# Substitutions in a minibinder against 4a-hydroxytetrahydrobiopterin dehydratase

The starting design was a helical minibinder of 91 residues, lying mainly against loops of its target, the 4a-hydroxytetrahydrobiopterin dehydratase of a flowering plant. Every structure and every effect on binding described here was predicted by computation, not measured.

Target: MDDLTSKKCVPCNSKDIQPMSEQAANELLQQVQGWNLVNEDGVVRLRRSWKMKSFTKGVEFFQLVADVAEAEGHHPDLHLVGWNNVKIDTWTHSIGGLTENDFILAAKINSLHVEHLLRRKAAV

Starting design: GSLSREELEEMRYVSRRLIELIEDDPKKNAEEIRKYKLRFKELAEKGFGNDLEEEIGYFVKVAANVSEDVRKAMLEMFKEYLEETEKRLAQ

The predicted pose of the binder on its target:
Amino acid sequence: MDDLTSKKCVPCNSKDIQPMSEQAANELLQQVQGWNLVNEDGVVRLRRSWKMKSFTKGVEFFQLVADVAEAEGHHPDLHLVGWNNVKIDTWTHSIGGLTENDFILAAKINSLHVEHLLRRKAAV
Amino acid sequence: GSLSREELEEMRYVSRRLIELIEDDPKKNAEEIRKYKLRFKELAEKGFGNDLEEEIGYFVKVAANVSEDVRKAMLEMFKEYLEETEKRLAQ
């Protein structure tokens, strides 16, 4: 399989494009560790959660994600709640479902060097 | 730092009480919660390092009237410290 991080998101504005099947999405899901498929109100989203060291580290993380999203021209939903709980959803709004762009974005987010922003367990 | 066994037993008790009081009625129990939060912070700083100092500081200061998301996050922190404390006591 081609490396998702080497790909570029493309505009998805063809009227004939269909949302990715659940089977096809599950195959790509294996390439984006930590992400899950979530169906809410009939729309399947690609979702991952992180627990950050703090609120401000969550905002820093979002800036890094925003840089990726702007470079790709494909933008996720960003949620920071409970002070340090981050949730990111991506889906392709023009078709109401998932495309390869969502998986390309997720893979590039996973490639960010963010370990210094993440909460560690109390034992350390 | 490290905690003595007696201090670990106190940390276990304080963490359990915080979880119980917050799950019961954090607004009604606010004064008792505040007292246990202060002791929790002291014990955590002494025996668990400072990597989570900012998180502990925030949740120790947070008022009783918090959103469900903040309440859940606070409980997760206390439960994690309780779990680690119980693990250390079992050694």
């Amino acid at each position: 399989m081609d490396d998702l991080t080497s790909k570029k998101c493309v505009p998805c504005n063809s009227k004939d494009i269909q949302p990715m099947s659940e089977q096809a999405a599950n195959e790509l899901l294996q390439q984006v560790q930590g992400w899950n498929l979530v169906n809410e109100d009939g729309v399947v989203r690609l979702r991952r959660s992180w627990k950050m060291k703090s609120f401000t580290k969550g905002v820093e993380f979002f800036q890094l994600v925003a840089d990726v999203a702007e470079a790709e021209g494909h933008h996720p939903d960003l949620h920071l709640v409970g002070w340090n709980n981050v949730k990111i959803d991506t889906w392709t709004h023009s078709i109401g479902g998932l495309t390869e762009n969502d998986f390309i974005l997720a893979a590039k987010i996973n490639s960010l060097h963010v370990e210094h922003l993440l909460r560690r367990k109390a034992a350390v | 730092g490290s905690l003595s066994r007696e201090e670990l037993e106190e940390m276990r008790y304080v963490s359990r009480r915080l979880i119980e009081l917050i799950e019961d009625d954090p607004k009604k129990n606010a004064e008792e919660i505040r007292k246990y939060k202060l002791r929790f912070k002291e014990l955590a700083e002494k025996g668990f390092g400072n990597d989570l100092e900012e998180e502990i500081g925030y949740f120790v200061k947070v008022a009783a009237n918090v959103s469900e998301d903040v309440r859940k996050a606070m409980l997760e922190m206390f439960k994690e410290y309780l779990e680690e404390t119980e693990k250390r006591l079992a050694q």

From helix 3, the binder's E54, E55, Y58 and F59 gathered around target W83. Binder F48, L52, Y81 and E84 lined the target's C-terminal tail near A122 and A123. Acids met the target's basic residues: binder D51 paired with R120, E55 and E80 with R119, and E76 with K51. Each mutant was compared with its parent, the best design up to that point.

## 1. E76->D

The mutant E76->D ranked about the same as the parent and was set aside. Glutamate in helix 4 had formed a salt bridge with target K51, whereas aspartate, a methylene shorter, only grazed it. In this setting, the bridge seemed to count for little.

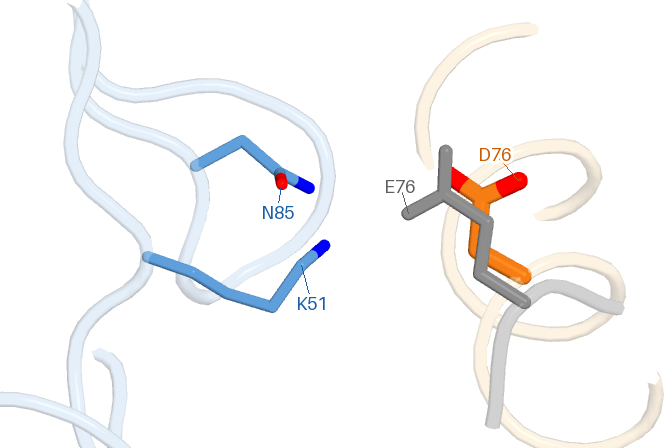
E76->D beside target K51 and N85, with the old side chain gray, the new one orange and target residues blue. Dashes in these pictures mark polar contacts in a single prediction; only those that persist from model to model count as bonds in the text.

## 2. E55->V and R88->I

With E55->V and R88->I, the design ranked far worse. Binder E55 had rested against target W83 and paired with R119, while R88 in helix 4 merely brushed target A123. The mutant could not be placed reliably on the target. Valine cannot form a salt bridge, which made it the likelier culprit, but neither substitution was tested alone.

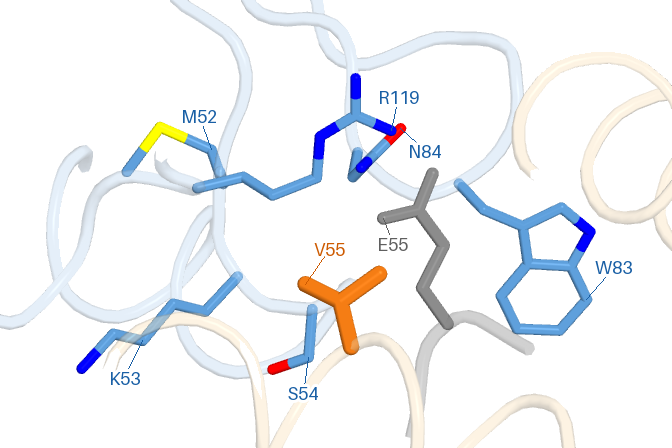
E55->V among target residues including K53, W83 and R119.

## 3. F48->V, E55->Q, Y58->V and E84->F

Combining F48->V, E55->Q, Y58->V and E84->F gave what was expected to be a much weaker binder. The valines replaced rings that had touched target A122 and W83, glutamine removed a charge facing target R119, and phenylalanine added bulk near target A123. No trustworthy arrangement of the complex emerged, and the blame could not be divided.

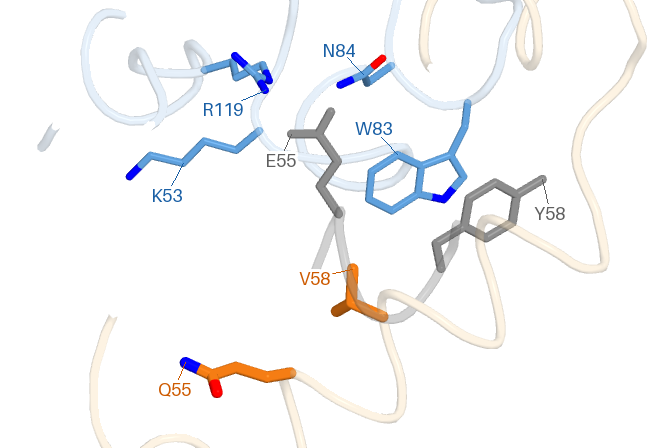
E55->Q and Y58->V laid onto the parent's pose, near target K53, W83, N84 and R119.

## 4. M11->F and A64->P

M11->F and A64->P left the ranking essentially unchanged, so the parent stayed. Neither position, in helix 1 and a loop respectively, held a lasting contact with the target before or after. Elsewhere, binder R88 met target V124 while binder E84 left target A123, perhaps an even trade.

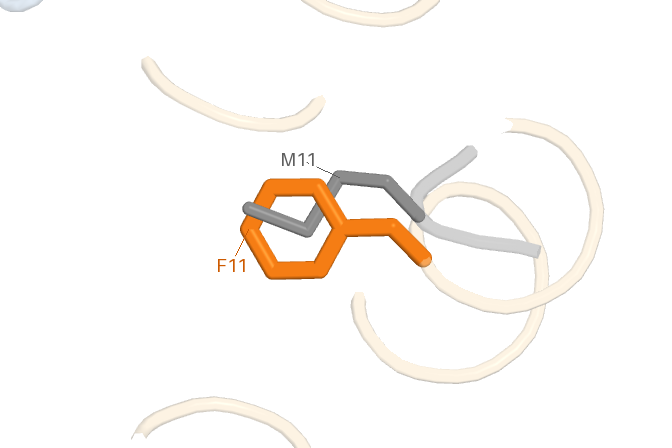
M11->F, with no target residue close enough to draw.

## 5. F48->L and V60->I

The mutant carrying F48->L and V60->I ranked better and became the parent. In helix 2, phenylalanine had leaned on target A122, and leucine lay against A123 instead. Position 60 in helix 3 had no steady partner either way.

Nearby contacts also shifted. Binder D51 gained a backbone hydrogen bond to target R120, and binder E53 reached target R119 and the backbone of R120. Meanwhile binder L52 left the tail and E54 left target W83. The smaller leucine may have let the tail settle differently, although its effect was not separated from that of I60.

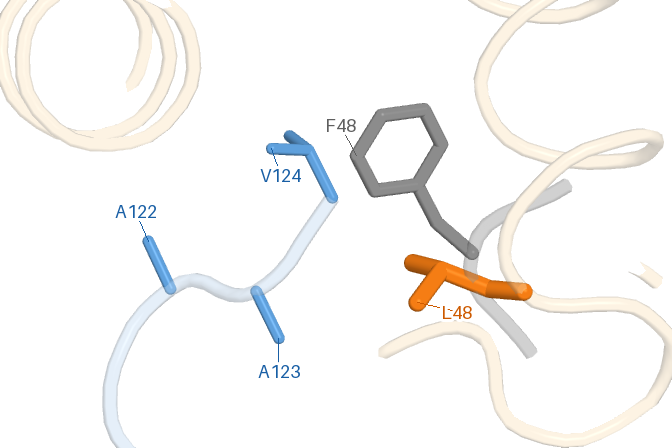
F48->L beside target A122, A123 and V124.

## 6. Y58->G and E84->W

A far weaker binder was expected from Y58->G with E84->W. Glycine removed the ring that had lain against target W83, and it also tends to destabilize helices. Tryptophan put a large ring where glutamate had met target A123 and V124. Either might explain why the mutant found no dependable position on the target.

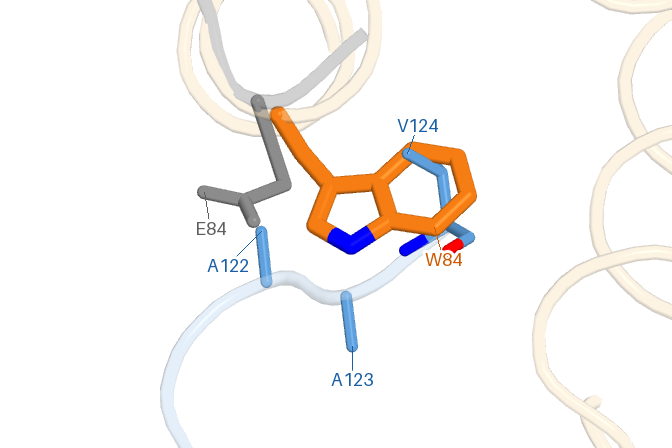
E84->W laid onto the parent's pose, beside target A122, A123 and V124.

## 7. D69->N

On its own, D69->N ranked far worse than the parent. The aspartate in helix 4 had touched target V81, and with asparagine the placement of the whole binder became uncertain. This substitution removed a charge while nearly preserving shape, but D69 had made no salt bridge to the target, so the contacts did not explain so large a drop.

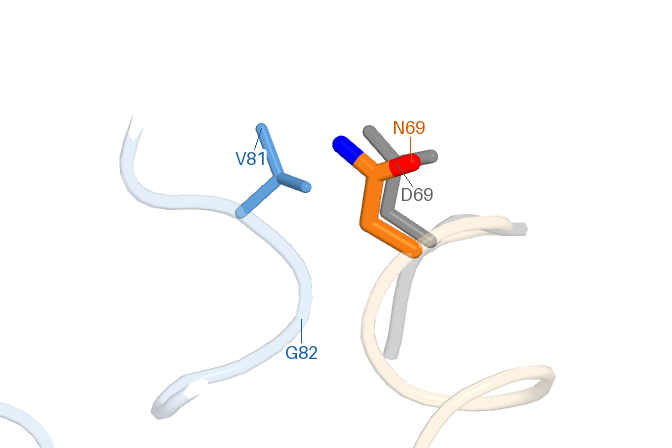
D69->N laid onto the parent's pose, near target V81 and G82.

## 8. E54->F and Y81->M

E54->F together with Y81->M ranked much worse. Binder E54 had sat against target S54, and binder Y81 against target A122 and V124. The mutant gave no reliable complex to inspect. Losing an acid near the target's lysines could have hurt, as could exchanging a flat ring at the tail for a flexible chain.

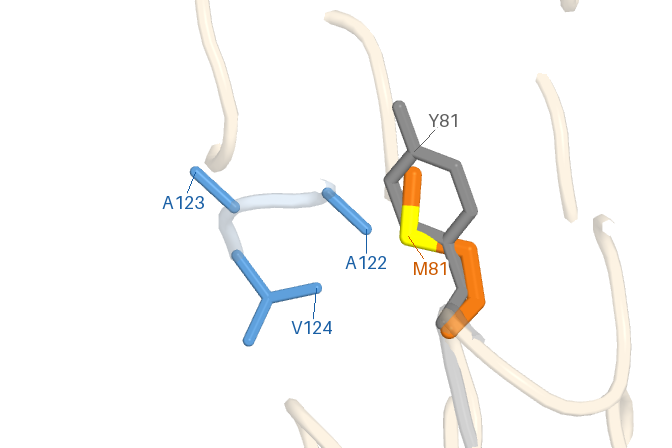
Y81->M laid onto the parent's pose, beside target A122, A123 and V124.

## 9. Y58->M and E84->Y

The pair Y58->M and E84->Y was expected to make a much weaker binder. As in mutant 6, the parent's contacts with target W83, A123 and V124 gave way to an uncertain placement. Every mutant that replaced binder Y58 had now fared badly, suggesting that its ring mattered, but each had also put an aromatic residue in place of binder E84.

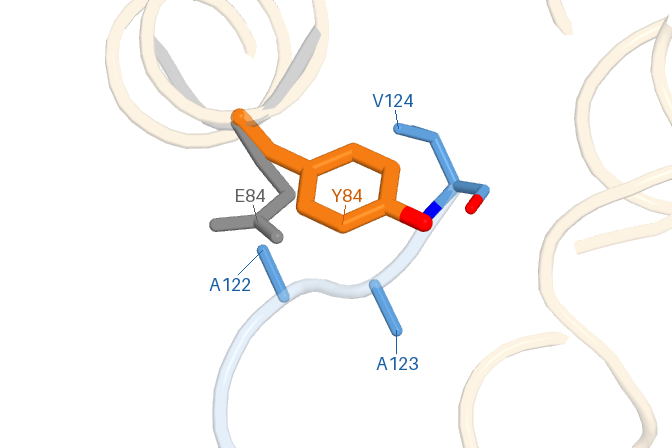
E84->Y laid onto the parent's pose, beside target A122, A123 and V124.

## 10. D24->E, A64->G, D69->N and Y81->W

Together, D24->E, A64->G, D69->N and Y81->W ranked better, and all were carried forward. Binder positions 24 and 64 made no steady target contact. N69 touched target G82 instead of V81, and the broader ring of W81 covered target A123 as well as A122 and V124.

Binder L48 exchanged its packing against target A123 for a hydrogen bond between their backbones, L3 reached target V124, and E54 met target K53. Binder D51 lost its salt bridge, and E53 left target R119. Notably, D69->N had been very damaging alone, so its effect apparently depended on the accompanying substitutions.

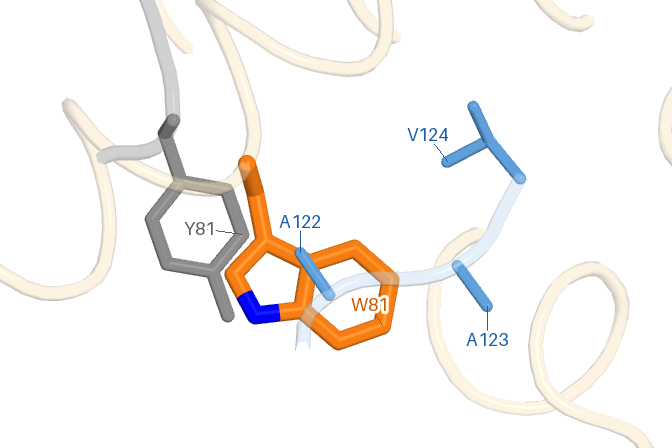
Y81->W beside target A122, A123 and V124.

## 11. W81->Y

The reversal W81->Y ranked about level with the parent, which kept its tryptophan. Tyrosine gave up target A123 but still lay against A122 and V124. Either ring seemed adequate, so tryptophan alone was unlikely to explain the previous gain.

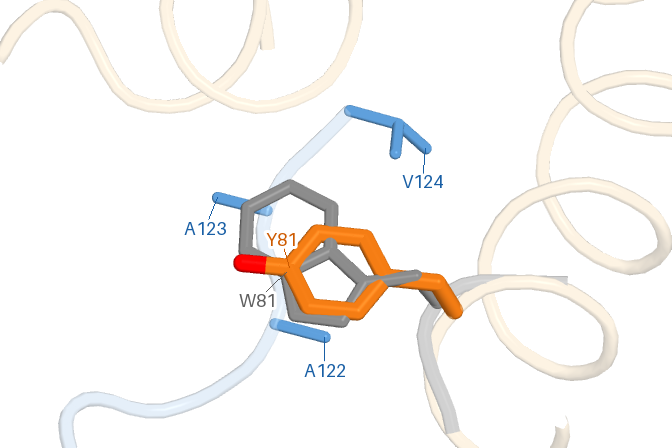
W81->Y beside target A122, A123 and V124.

## 12. E76->D

Made on this parent, E76->D was expected to give a stronger binder, and it was kept. Glutamate had paired only with target K51, whereas aspartate bridged to both K51 and R119. The same substitution had made no real difference in mutant 1. Presumably the intervening changes had positioned the shorter acid within reach of both positive charges.

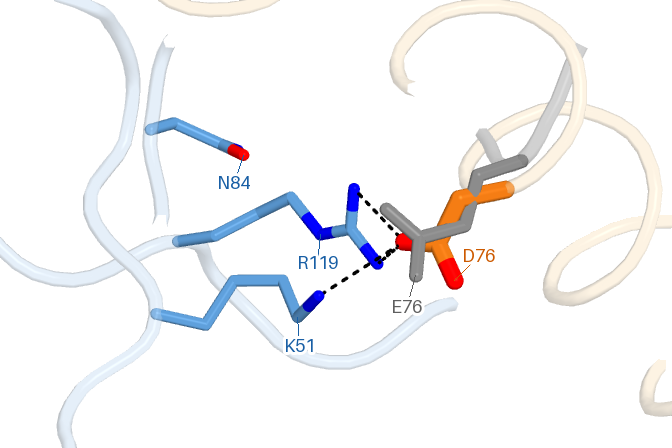
E76->D with target K51, N84 and R119.

## 13. F59->A and D76->E

F59->A combined with D76->E ranked far worse. Alanine removed a ring that had pressed against target W83, and glutamate replaced the aspartate shared by target K51 and R119. The mutant had no well-defined seat on the target. Because E76 had been compatible with a defined complex in the previous parent, F59->A probably caused the additional damage.

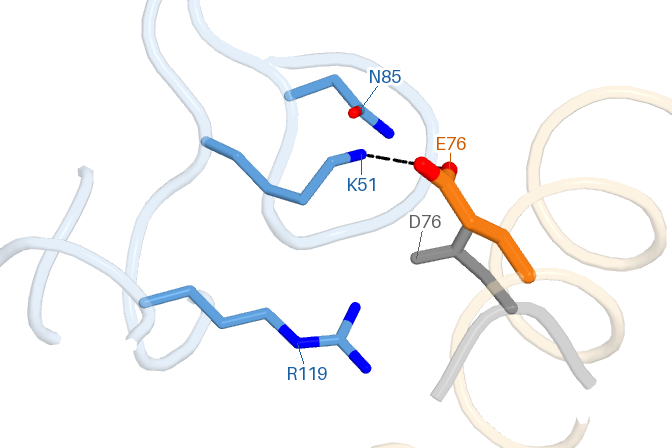
D76->E with target K51, N85 and R119.

## 14. L48->E

The single substitution L48->E was expected to yield a far weaker binder. Leucine had shared a backbone hydrogen bond with target A123; glutamate instead rested against that residue and formed a salt bridge with target R120. However, binder E80 lost its hydrogen bond to the backbone of target A122, and E54 lost its packing against target K53 and K57. The new charge pair apparently came at the expense of the wider fit.

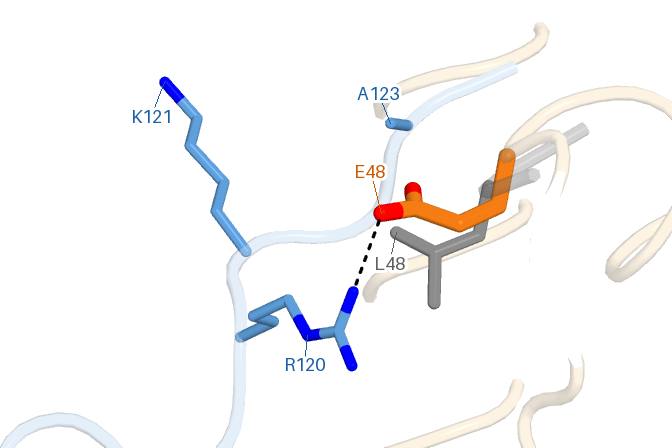
L48->E near target R120, K121 and A123.

## 15. F59->M

With F59->M alone, the mutant ranked much worse. Both side chains touched target W83, so no lost contact accounted for the result. A rigid aromatic ring probably complemented the tryptophan in a way that flexible methionine could not, a reading consistent with the alanine in mutant 13.

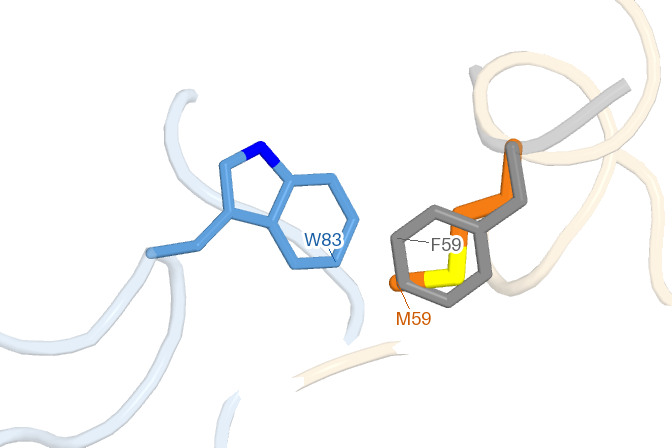
F59->M beside target W83.

## 16. K37->L and N50->D

K37->L with N50->D ranked better, and both were retained. Position 37 in helix 2 had no lasting target contact before or after. In the loop, asparagine had only skimmed target R120, whereas aspartate formed a salt bridge with it. Binder L48 also gained packing against target R120, and M77 against R119. The added charge was a plausible cause, though L37 may have contributed indirectly.

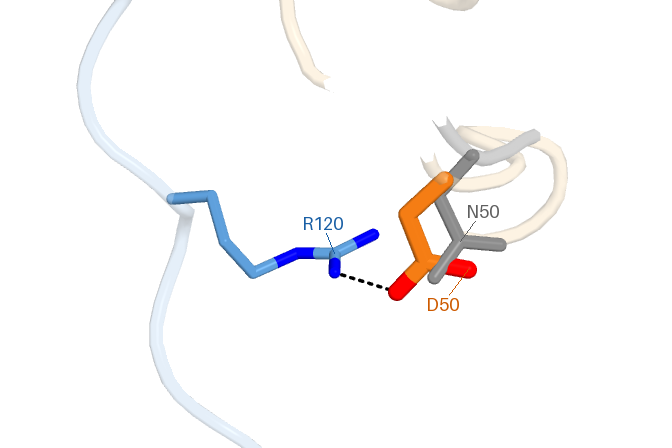
N50->D beside target R120.

## The final design

Mutant 16 was the best design overall and ranked far better than the start. It carried D24->E, K37->L, F48->L, N50->D, V60->I, A64->G, D69->N, E76->D and Y81->W.

Final design: GSLSREELEEMRYVSRRLIELIEEDPKKNAEEIRKYLLRFKELAEKGLGDDLEEEIGYFIKVAGNVSENVRKAMLDMFKEWLEETEKRLAQ

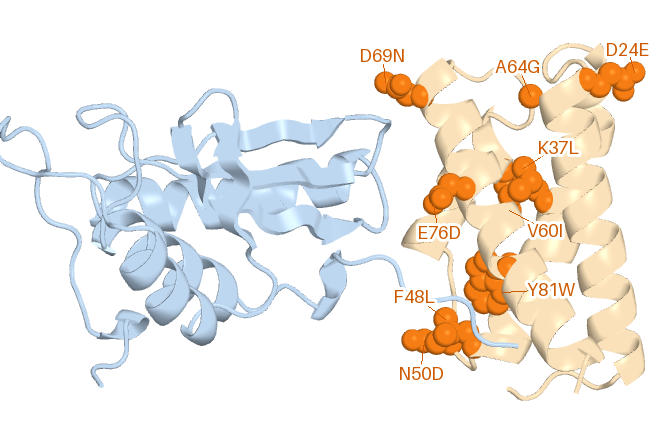
The whole final complex, with the target pale blue, the binder pale orange and side chains that differ from the start as orange spheres.

## What this target wanted from a binder

The predictions favored aromatic rings against target W83. The evidence was clearest for phenylalanine at binder position 59, and less direct for tyrosine at 58. They also favored well-placed acids: binder D50 and E55 for target R120, D76 for target K51 and R119, E80 for target R119, and E54 for target K53 and K57. Along the target's tail, they favored leucine at binder position 48, tryptophan or tyrosine at 81, and hydrogen bonds to the backbone of target A122 through V124.

The clearest things to avoid were a nonaromatic residue at binder position 59 and glutamate at 48, despite its salt bridge. Removing the acids at 54 or 55, replacing Y58, or placing methionine at 81 or an aromatic residue at 84 was also disfavored, although only tested in combinations. Asparagine at 69 and aspartate at 76 depended on their setting, and the predictions favored them only alongside other substitutions.